The target is the cold shock protein of Arthrobacter globiformis.

Target sequence: MAQGTVKWFNAEKGFGFITPDDSDGDVFVHYSEIQTGGFKTLDENARVQFEIGQGAKGPQATGVTLV

Starting antibody Fv, numbered sequentially along each chain: VH: EVQLVQSGAEVKKPGSSVKVSCKASGYTFKDYSDSWVRQAPGQGLEWMGEIFAGPNFAYYAQKFQGRVTITADESTSTAYMELSSLRSEDTAVYYCARIIFIPTERKGYWGQGTLVTVSS VL: NFMLTQPHSVSESPGKTVTISCTRSSGSITDALVQWYQQRPGSAPTTVIYRNSNRSSGVPDRFSGSIDSSSNSASLTISGLKTEDEADYYCQSHDDSILAEVFGGGTKLTVL

The two are predicted to dock like this:
Amino acid sequence: MAQGTVKWFNAEKGFGFITPDDSDGDVFVHYSEIQTGGFKTLDENARVQFEIGQGAKGPQATGVTLV
Amino acid sequence: EVQLVQSGAEVKKPGSSVKVSCKASGYTFKDYSDSWVRQAPGQGLEWMGEIFAGPNFAYYAQKFQGRVTITADESTSTAYMELSSLRSEDTAVYYCARIIFIPTERKGYWGQGTLVTVSS
Amino acid sequence: NFMLTQPHSVSESPGKTVTISCTRSSGSITDALVQWYQQRPGSAPTTVIYRNSNRSSGVPDRFSGSIDSSSNSASLTISGLKTEDEADYYCQSHDDSILAEVFGGGTKLTVL
Repeated sequence: MAQGTVKWFNAEKGFGFITPDDSDGDVFVHYSEIQTGGFKTLDENARVQFEIGQGAKGPQATGVTLV
Repeated sequence: EVQLVQSGAEVKKPGSSVKVSCKASGYTFKDYSDSWVRQAPGQGLEWMGEIFAGPNFAYYAQKFQGRVTITADESTSTAYMELSSLRSEDTAVYYCARIIFIPTERKGYWGQGTLVTVSS
Repeated sequence: NFMLTQPHSVSESPGKTVTISCTRSSGSITDALVQWYQQRPGSAPTTVIYRNSNRSSGVPDRFSGSIDSSSNSASLTISGLKTEDEADYYCQSHDDSILAEVFGGGTKLTVL
């Protein structure tokens, strides 16, 4: 279980990046992993909680919820 | 006010490459997306690919995979599109379109276009 | 992957209202957000509507965007038509299955 800050999320493309608290490396997030209900999007600088999983493009955030 | 300024028109021979630049003026932003869209004479808009400059993540339309490379220079807010193995059907106006990430607002801009003519 | 189909042309008189449709061929129009672009002759496109219904900065409120899930389409509506609205209009949406952007074929609006 990791925490981080949304760097940006592009709702028109359905993905974005999260900066984990414990890392300088940004982590990819696909809209399907957002657990907020409604149309899935994240605001810039939103605080989130997530797991790091493996995706087709490398590591990605899974089970993303707002903190 | 942000303006996107693209490099000038080019005339190319089949089999060669072209590299078009797209520079933001007025502001220097590090986190933006830059899309490339082309328009052949008398035709509609065709998406080629996009880069997200901060994460340096680029992806391309399948049609152009292997021929197109999109890069960004964050220090100058300049993106580049390079198209290789040019053919006559690549004759088009090439546009950059950019989204700058501002917390309360989505800001999108288009460059003026760059005519690339491929002729034998 | 899907296609976005627009009428080739539409026309209407100044002061009237026109609606330009954008129909998605497969999957749901609600699966992704729809943008609308205006391109005047000889000019670069500009964004008029983003995320289905939001007007870009400086776009008059007589421009509106909407989604109709029952017809699987998006619409751009322009009321109080002015001669300056004469342009080509394109819809666009993201195709997540191929990670690509899809443009409609474009609609030429004539204001007579």

Nothing here is measured in an assay: all structures and effects on binding are computed predictions.

## Mutant 1

Light-chain R51→V/L99→A shortens two side chains in the starting design, the first baseline, whose pose is too uncertain to assign contacts. Predicted affinity decreases relative to that baseline. The mutant also lacks a reliable pose, leaving the cause open.

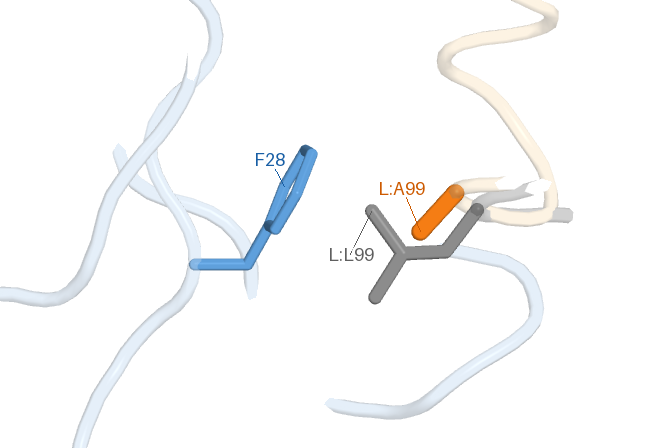
Light-chain L99→A near target F28, with the old binder overlaid on the new pose (old side chain gray, new orange, target residues blue). Only one of the repeated predictions is pictured each time, with dashes for its possible hydrogen bonds; the discussion ignores those that don't recur across predictions.

## Mutant 2

Light-chain R51→L/H94→Y/L99→W/E101→F removes two charges and puts large aromatics in CDR-L3. This variant is predicted to bind less strongly. Its placement is unresolved, and no single mutation can be blamed.

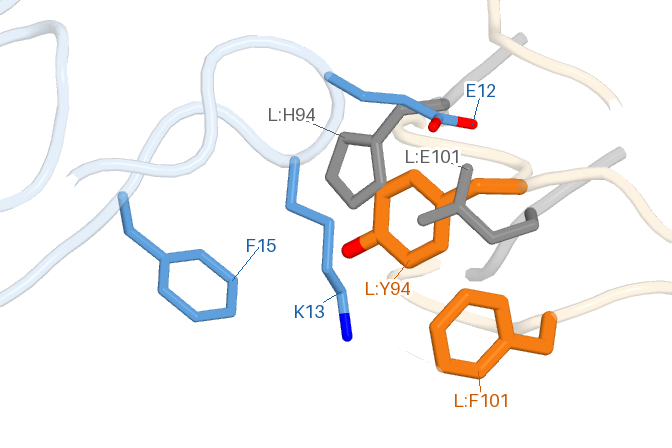
Light-chain H94→Y/E101→F with target E12, K13 and F15.

## Mutant 3

Heavy-chain R106→Y accompanies light-chain Y50→N/H94→Y, altering both CDR3 loops and the framework. Following these mutations, the modelled complex shows impaired binding. No dependable contacts explain the loss.

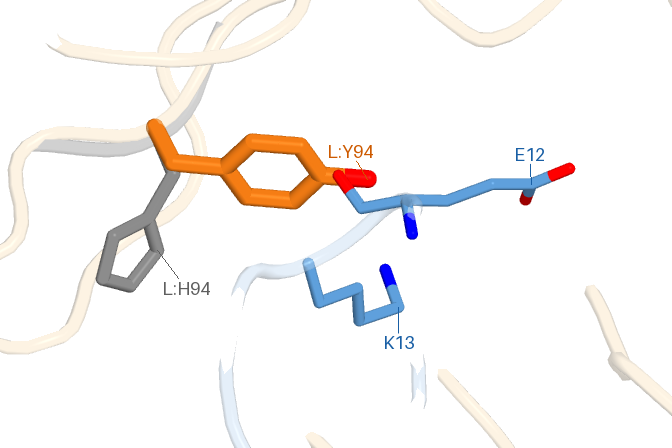
Light-chain H94→Y near target E12 and K13, with the old binder overlaid on the new pose.

## Mutant 4

Heavy-chain E50→D/P103→R shortens an acid and adds a positive charge, while light-chain H94→A removes a ring. The predicted effect is unfavorable, and the pose stays uncertain.

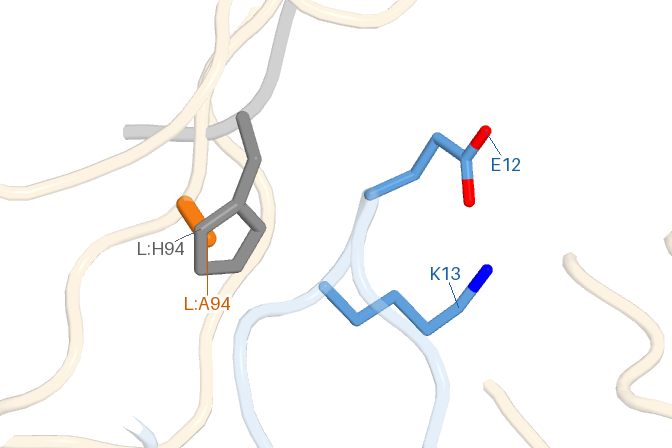
Light-chain H94→A with target E12 and K13.

## Mutant 5

Light-chain H94→E alone introduces an acid into CDR-L3. The variant is predicted to engage the target less strongly than the baseline. Although its contacts are unresolved, this suggests that negative charge here is not sufficient to help.

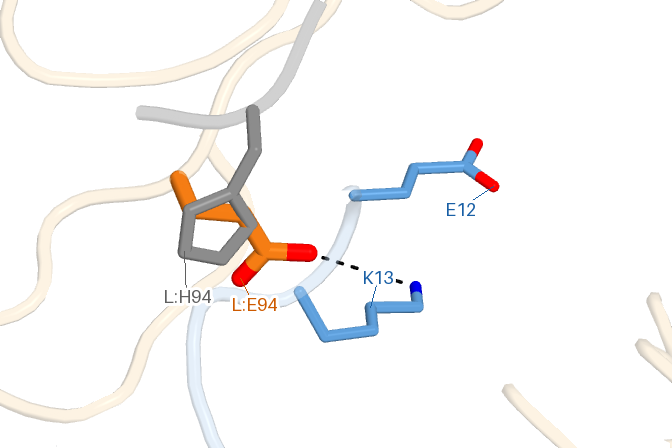
Light-chain H94→E with target E12 and K13.

## Mutant 6

Heavy-chain F57→Y/F101→V adds a hydroxyl in CDR-H2 and removes a ring from CDR-H3. All told, the variant is expected to bind more weakly, with no trustworthy pose to show why.

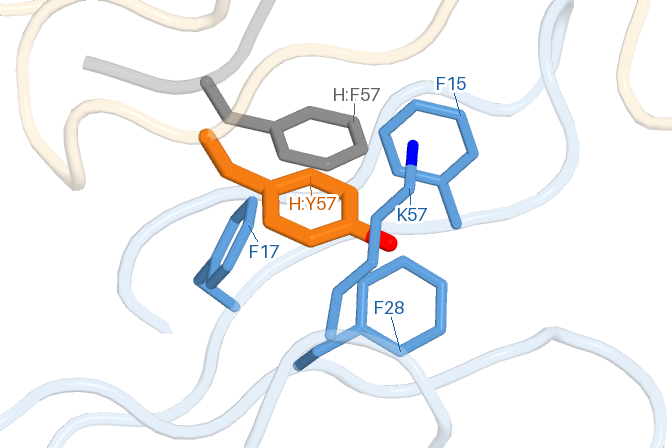
Heavy-chain F57→Y with target F15, F17, F28 and K57.

## Mutant 7

Heavy-chain Y59→E with light-chain H94→Y/E101→Q adds an acid to CDR-H2 and removes one from CDR-L3. Computed affinity falls below the baseline, and the interface remains undefined.

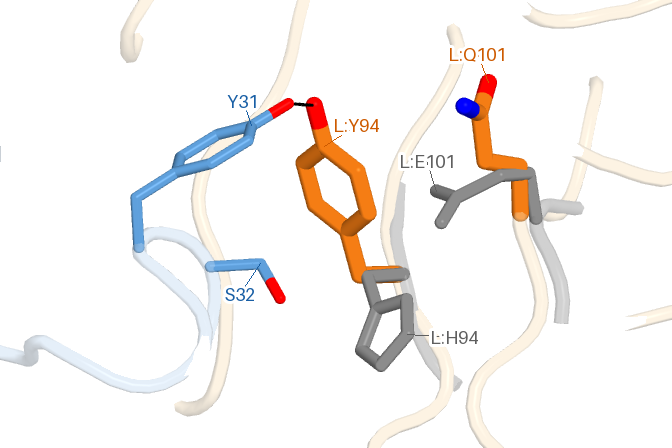
Light-chain H94→Y/E101→Q near target Y31 and S32, with the old binder overlaid on the new pose.

## Mutant 8

Heavy-chain I102→P and light-chain A100→T alter both CDR3 loops. The variant is expected to bind less strongly. Proline may restrict CDR-H3 unfavorably, but the structure is too uncertain to tell.

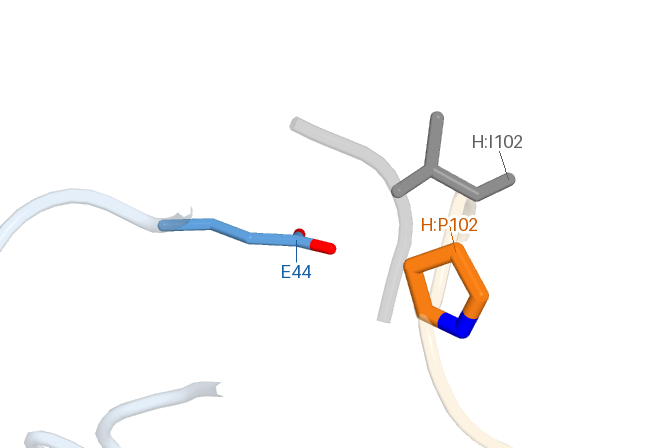
Heavy-chain I102→P with target E44.

## Mutant 9

Heavy-chain D31→E lengthens an acid in CDR-H1. Following this mutation, predicted binding is essentially unchanged. The glutamate forms a salt bridge with target K7, evidently without net benefit. The starting design remains the baseline.

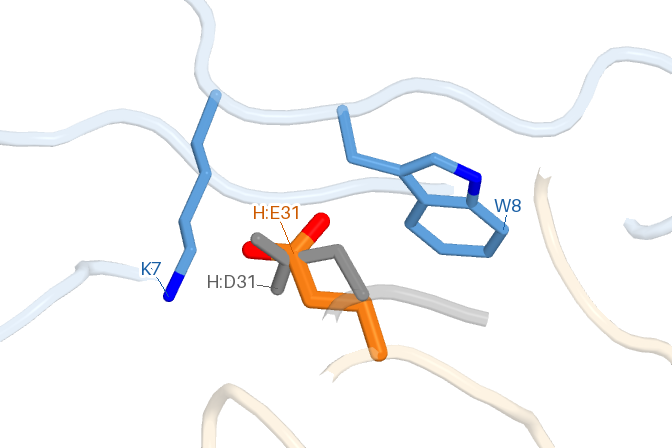
Heavy-chain D31→E with target K7 and W8.

## Mutant 10

Heavy-chain S35→Y/E50→Q/F52→Y introduces two tyrosines and neutralizes an acid, alongside light-chain L33→I. The computed effect is unfavorable. No reliable pose explains it, and the mutations are dropped.

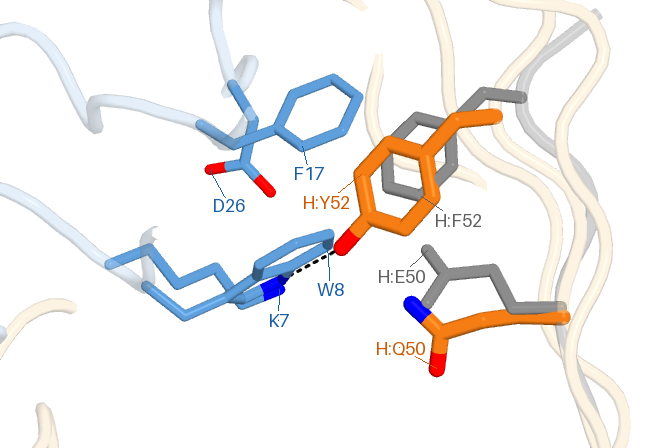
Heavy-chain E50→Q/F52→Y near target K7, W8, F17 and D26, with the old binder overlaid on the new pose.

## Mutant 11

Heavy-chain I99→K/P103→S in CDR-H3 joins light-chain L33→F/Q35→H in CDR-L1. The variant is predicted to engage the target about as strongly as the baseline and is not kept. Light-chain F33 rests against target E12, which light-chain H35 only grazes. Neither new heavy-chain residue makes a lasting contact.

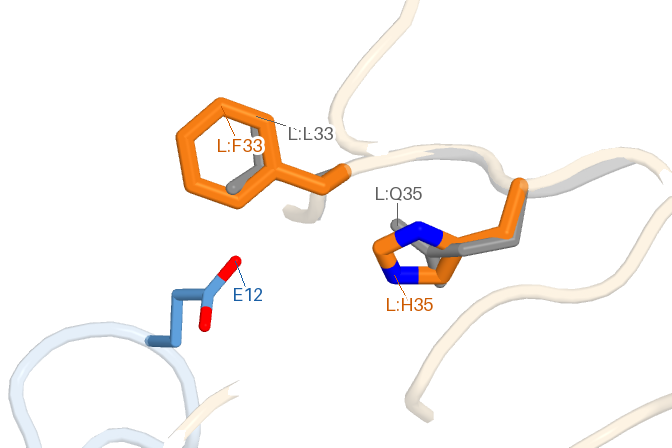
Light-chain L33→F/Q35→H near target E12, with the old binder overlaid on the new pose.

## Mutant 12

Light-chain L33→F is now made alone in the starting design. Overall, the variant is predicted to bind more strongly and becomes the baseline. The ring lies against target E12, plausibly offering that side chain's carbons a broader surface than leucine does. The other mutations in mutant 11 apparently offset this benefit.

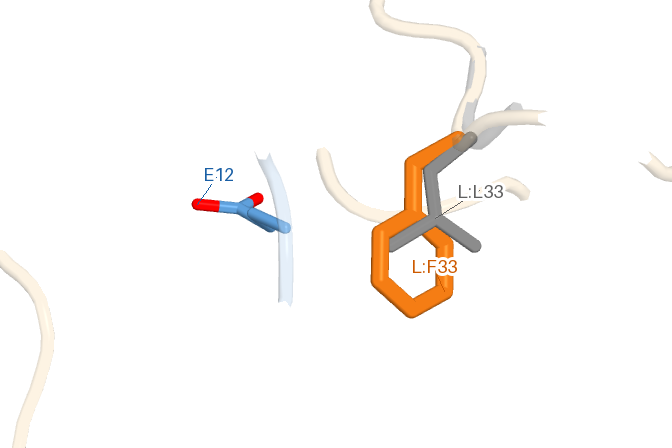
Light-chain L33→F near target E12, with the old binder overlaid on the new pose.

## Mutant 13

Heavy-chain G54→V/P55→V accompanies light-chain D96→L. In the baseline's CDR-H2, the glycine brushes target K7 and the proline contacts target W8 and F17. The CDR-L3 aspartate hydrogen-bonds to target H30 and Y31. Predicted affinity increases greatly, and all three mutations are carried forward.

Heavy-chain V54 now meets target W8, while heavy-chain V55 keeps the proline's partners. Light-chain L96 lies against target Y31 and makes a backbone hydrogen bond to target H30. Better nonpolar coverage of exposed aromatics likely explains the combined gain, which comes despite heavy-chain R106 approaching the like-charged target K13.

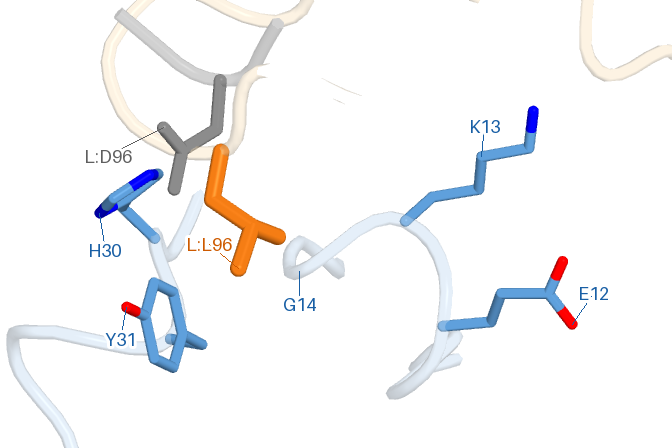
Light-chain D96→L with target E12, K13, G14, H30 and Y31.

## Mutant 14

Heavy-chain S33→E/K107→L replaces residues with no stable target contact. Light-chain H94→D/S97→D also replaces a histidine that touches target K13 and hydrogen-bonds to its backbone, and a serine that skims target H30. The variant is predicted to bind more strongly, and it becomes the baseline.

Heavy-chain E33 and light-chain D94 both form salt bridges with target K13, and light-chain D97 hydrogen-bonds to target Y31. Heavy-chain L107 has no steady partner, and heavy-chain R106 loses its packing against target E12. Charge pairing around the lysine is the likely benefit, although no mutation is isolated. Given mutant 5, any advantage of an acid at light-chain 94 may depend on its length or surroundings.

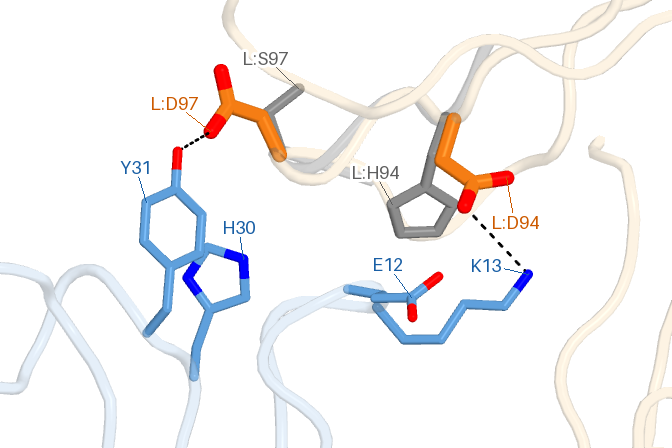
Light-chain H94→D/S97→D with target E12, K13, H30 and Y31.

## Mutant 15

Heavy-chain E33→A is combined with light-chain F33→Y/N52→D/E101→K. Both glutamates form salt bridges with target K13, the phenylalanine contacts target E12, and the asparagine has no consistent partner. Following these mutations, the modelled complex shows severely impaired binding, so the baseline stands.

Both bridges disappear, and light-chain K101 puts a positive charge beside target K13. Light-chain Y33 still contacts target E12, while light-chain D52 remains unengaged. Disrupted charge pairing probably outweighs the new packing of heavy-chain F57 and R106 against target K57 and E12, respectively.

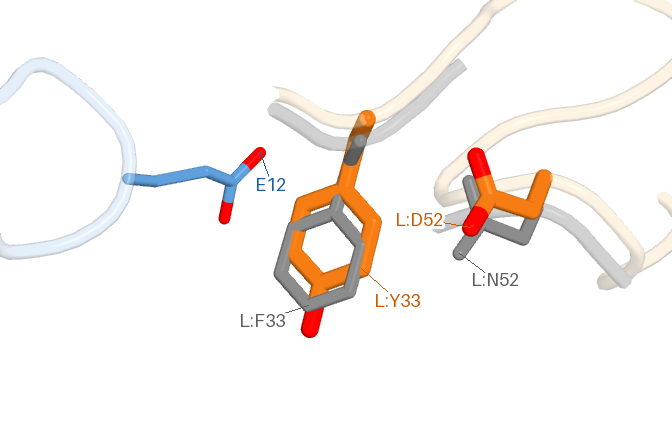
Light-chain F33→Y/N52→D with target E12.

## Mutant 16

Heavy-chain E33→Q with light-chain D94→W/D97→W removes two acids paired with target K13 and one hydrogen-bonded to target Y31. The predicted effect is unfavorable, and the mutant is set aside.

Heavy-chain Q33 hydrogen-bonds to target K13. Light-chain W94 bonds to that lysine's backbone and packs against it and target F15, while light-chain W97 meets target H30 and S32. Light-chain L96 and L99 lose their packing against target K13 and F15, respectively. Neutral hydrogen bonds and added bulk seem to be poor substitutes for the salt bridges.

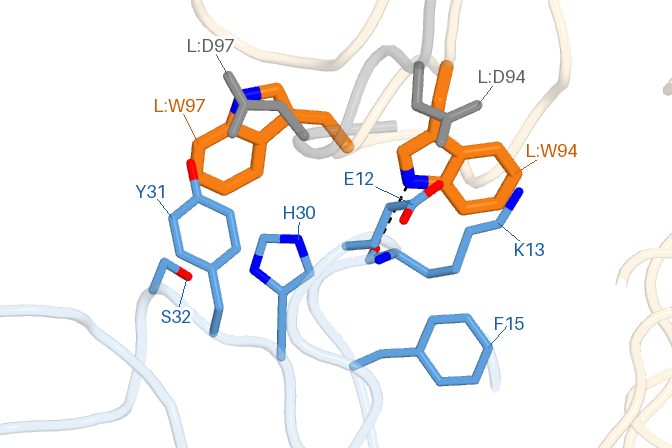
Light-chain D94→W/D97→W with target E12, K13, F15, H30, Y31 and S32.

## Mutant 17

Heavy-chain F29→S/I102→L changes CDR-H1 and CDR-H3 residues that lack persistent target contacts. The variant is predicted to engage the target slightly more strongly than the baseline, which it replaces. Neither new residue gains a steady partner, although heavy-chain V55 now reaches target K7. The small gain may reflect an indirect loop adjustment.

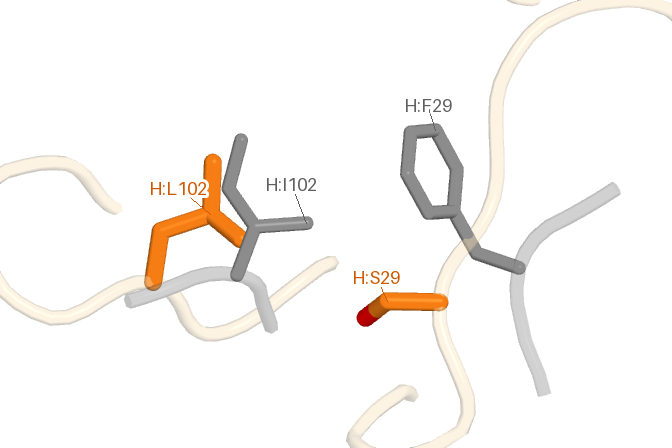
Heavy-chain F29→S/I102→L, with no target residue close enough to draw.

## Mutant 18

Light-chain D94→R/L96→E reverses a charge paired with target K13 and replaces a leucine touching target K13, H30 and Y31. All told, the variant is expected to bind far more weakly and is not retained.

Light-chain R94 hydrogen-bonds to the backbone of target K13 but brings like charges together, whereas light-chain E96 preserves the leucine's contacts. Heavy-chain E50 loses its bridge to target K13, and heavy-chain V55 and F101 lose contact with target K7 and E12, respectively. Repulsion at the lysine is a likely cause, though the glutamate may contribute.

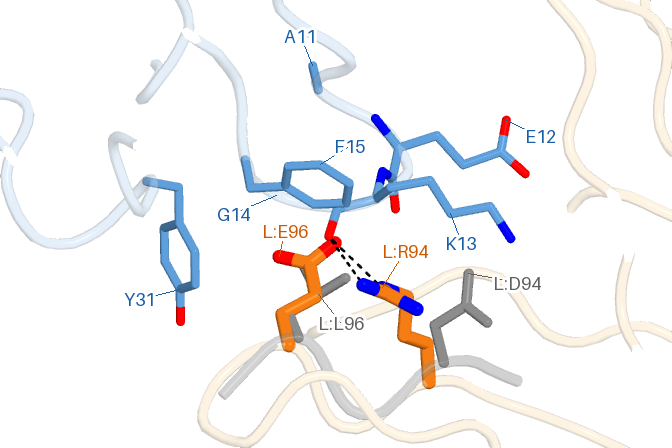
Light-chain D94→R/L96→E with target A11 through F15 and Y31.

## Mutant 19

Heavy-chain D31→N and light-chain L99→F replace an aspartate hydrogen-bonded to target W8 and N10 and a leucine resting on target F15 and F28. Predicted affinity decreases, leaving the baseline in place.

Heavy-chain N31 keeps only the bond to target W8, while light-chain F99 additionally reaches target H30 and K57. Light-chain D97 loses its bond to target Y31, and heavy-chain V55 and F101 no longer touch target K7 and K13, respectively. The wider ring contact apparently fails to repay these losses.

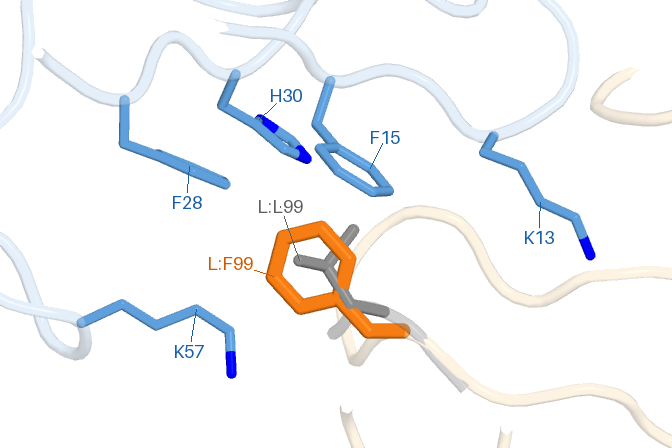
Light-chain L99→F with target K13, F15, F28, H30 and K57.

## Overall best design

Mutant 17 ranks highest, with a confidently modelled interface and far better predicted binding than the start. It carries heavy-chain F29→S/S33→E/G54→V/P55→V/I102→L/K107→L and light-chain L33→F/H94→D/D96→L/S97→D.

Final sequence: VH: EVQLVQSGAEVKKPGSSVKVSCKASGYTSKDYEDSWVRQAPGQGLEWMGEIFAVVNFAYYAQKFQGRVTITADESTSTAYMELSSLRSEDTAVYYCARIIFLPTERLGYWGQGTLVTVSS VL: NFMLTQPHSVSESPGKTVTISCTRSSGSITDAFVQWYQQRPGSAPTTVIYRNSNRSSGVPDRFSGSIDSSSNSASLTISGLKTEDEADYYCQSDDLDILAEVFGGGTKLTVL

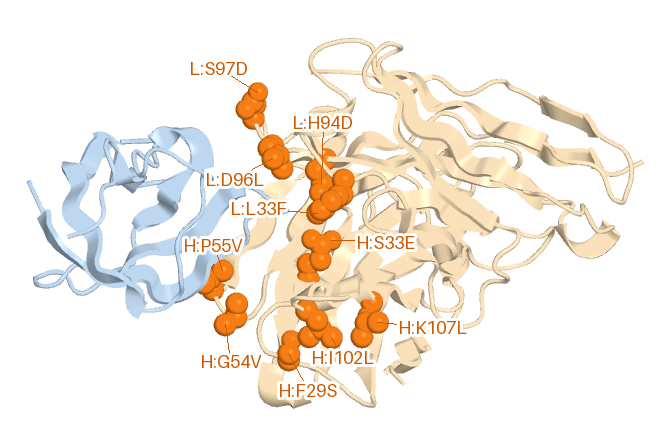
The final complex, with the target pale blue, the binder pale orange and side chains that differ from the start as orange spheres.

## What the predictions favor

The predictions favor acids around target K13, supplied by heavy-chain E33 and E50 and light-chain D94 and E101. Neighboring target E12 takes salt bridges from heavy-chain R106 and light-chain R51, and aromatic packing from heavy-chain F101 and light-chain F33. That last phenylalanine is the only retained mutation tested alone.

The target's aromatic strand surface, W8, F15, F17 and F28, favors hydrophobic cover from heavy-chain F52, V54, V55, F57 and Y59 and light-chain L99. Target Y31 pairs with a nonpolar light-chain L96 and a hydrogen-bonding light-chain D97. Heavy-chain D31 adds hydrogen bonds to target W8 and N10, and heavy-chain K30 bridges to target E44.

Mostly on the evidence of combined mutations, the predictions disfavor neutralizing the acids around target K13 and, above all, placing positive charges at light-chain 94 or 101. They also argue against large aromatics at light-chain 94, 97 and 99, even where these add contacts.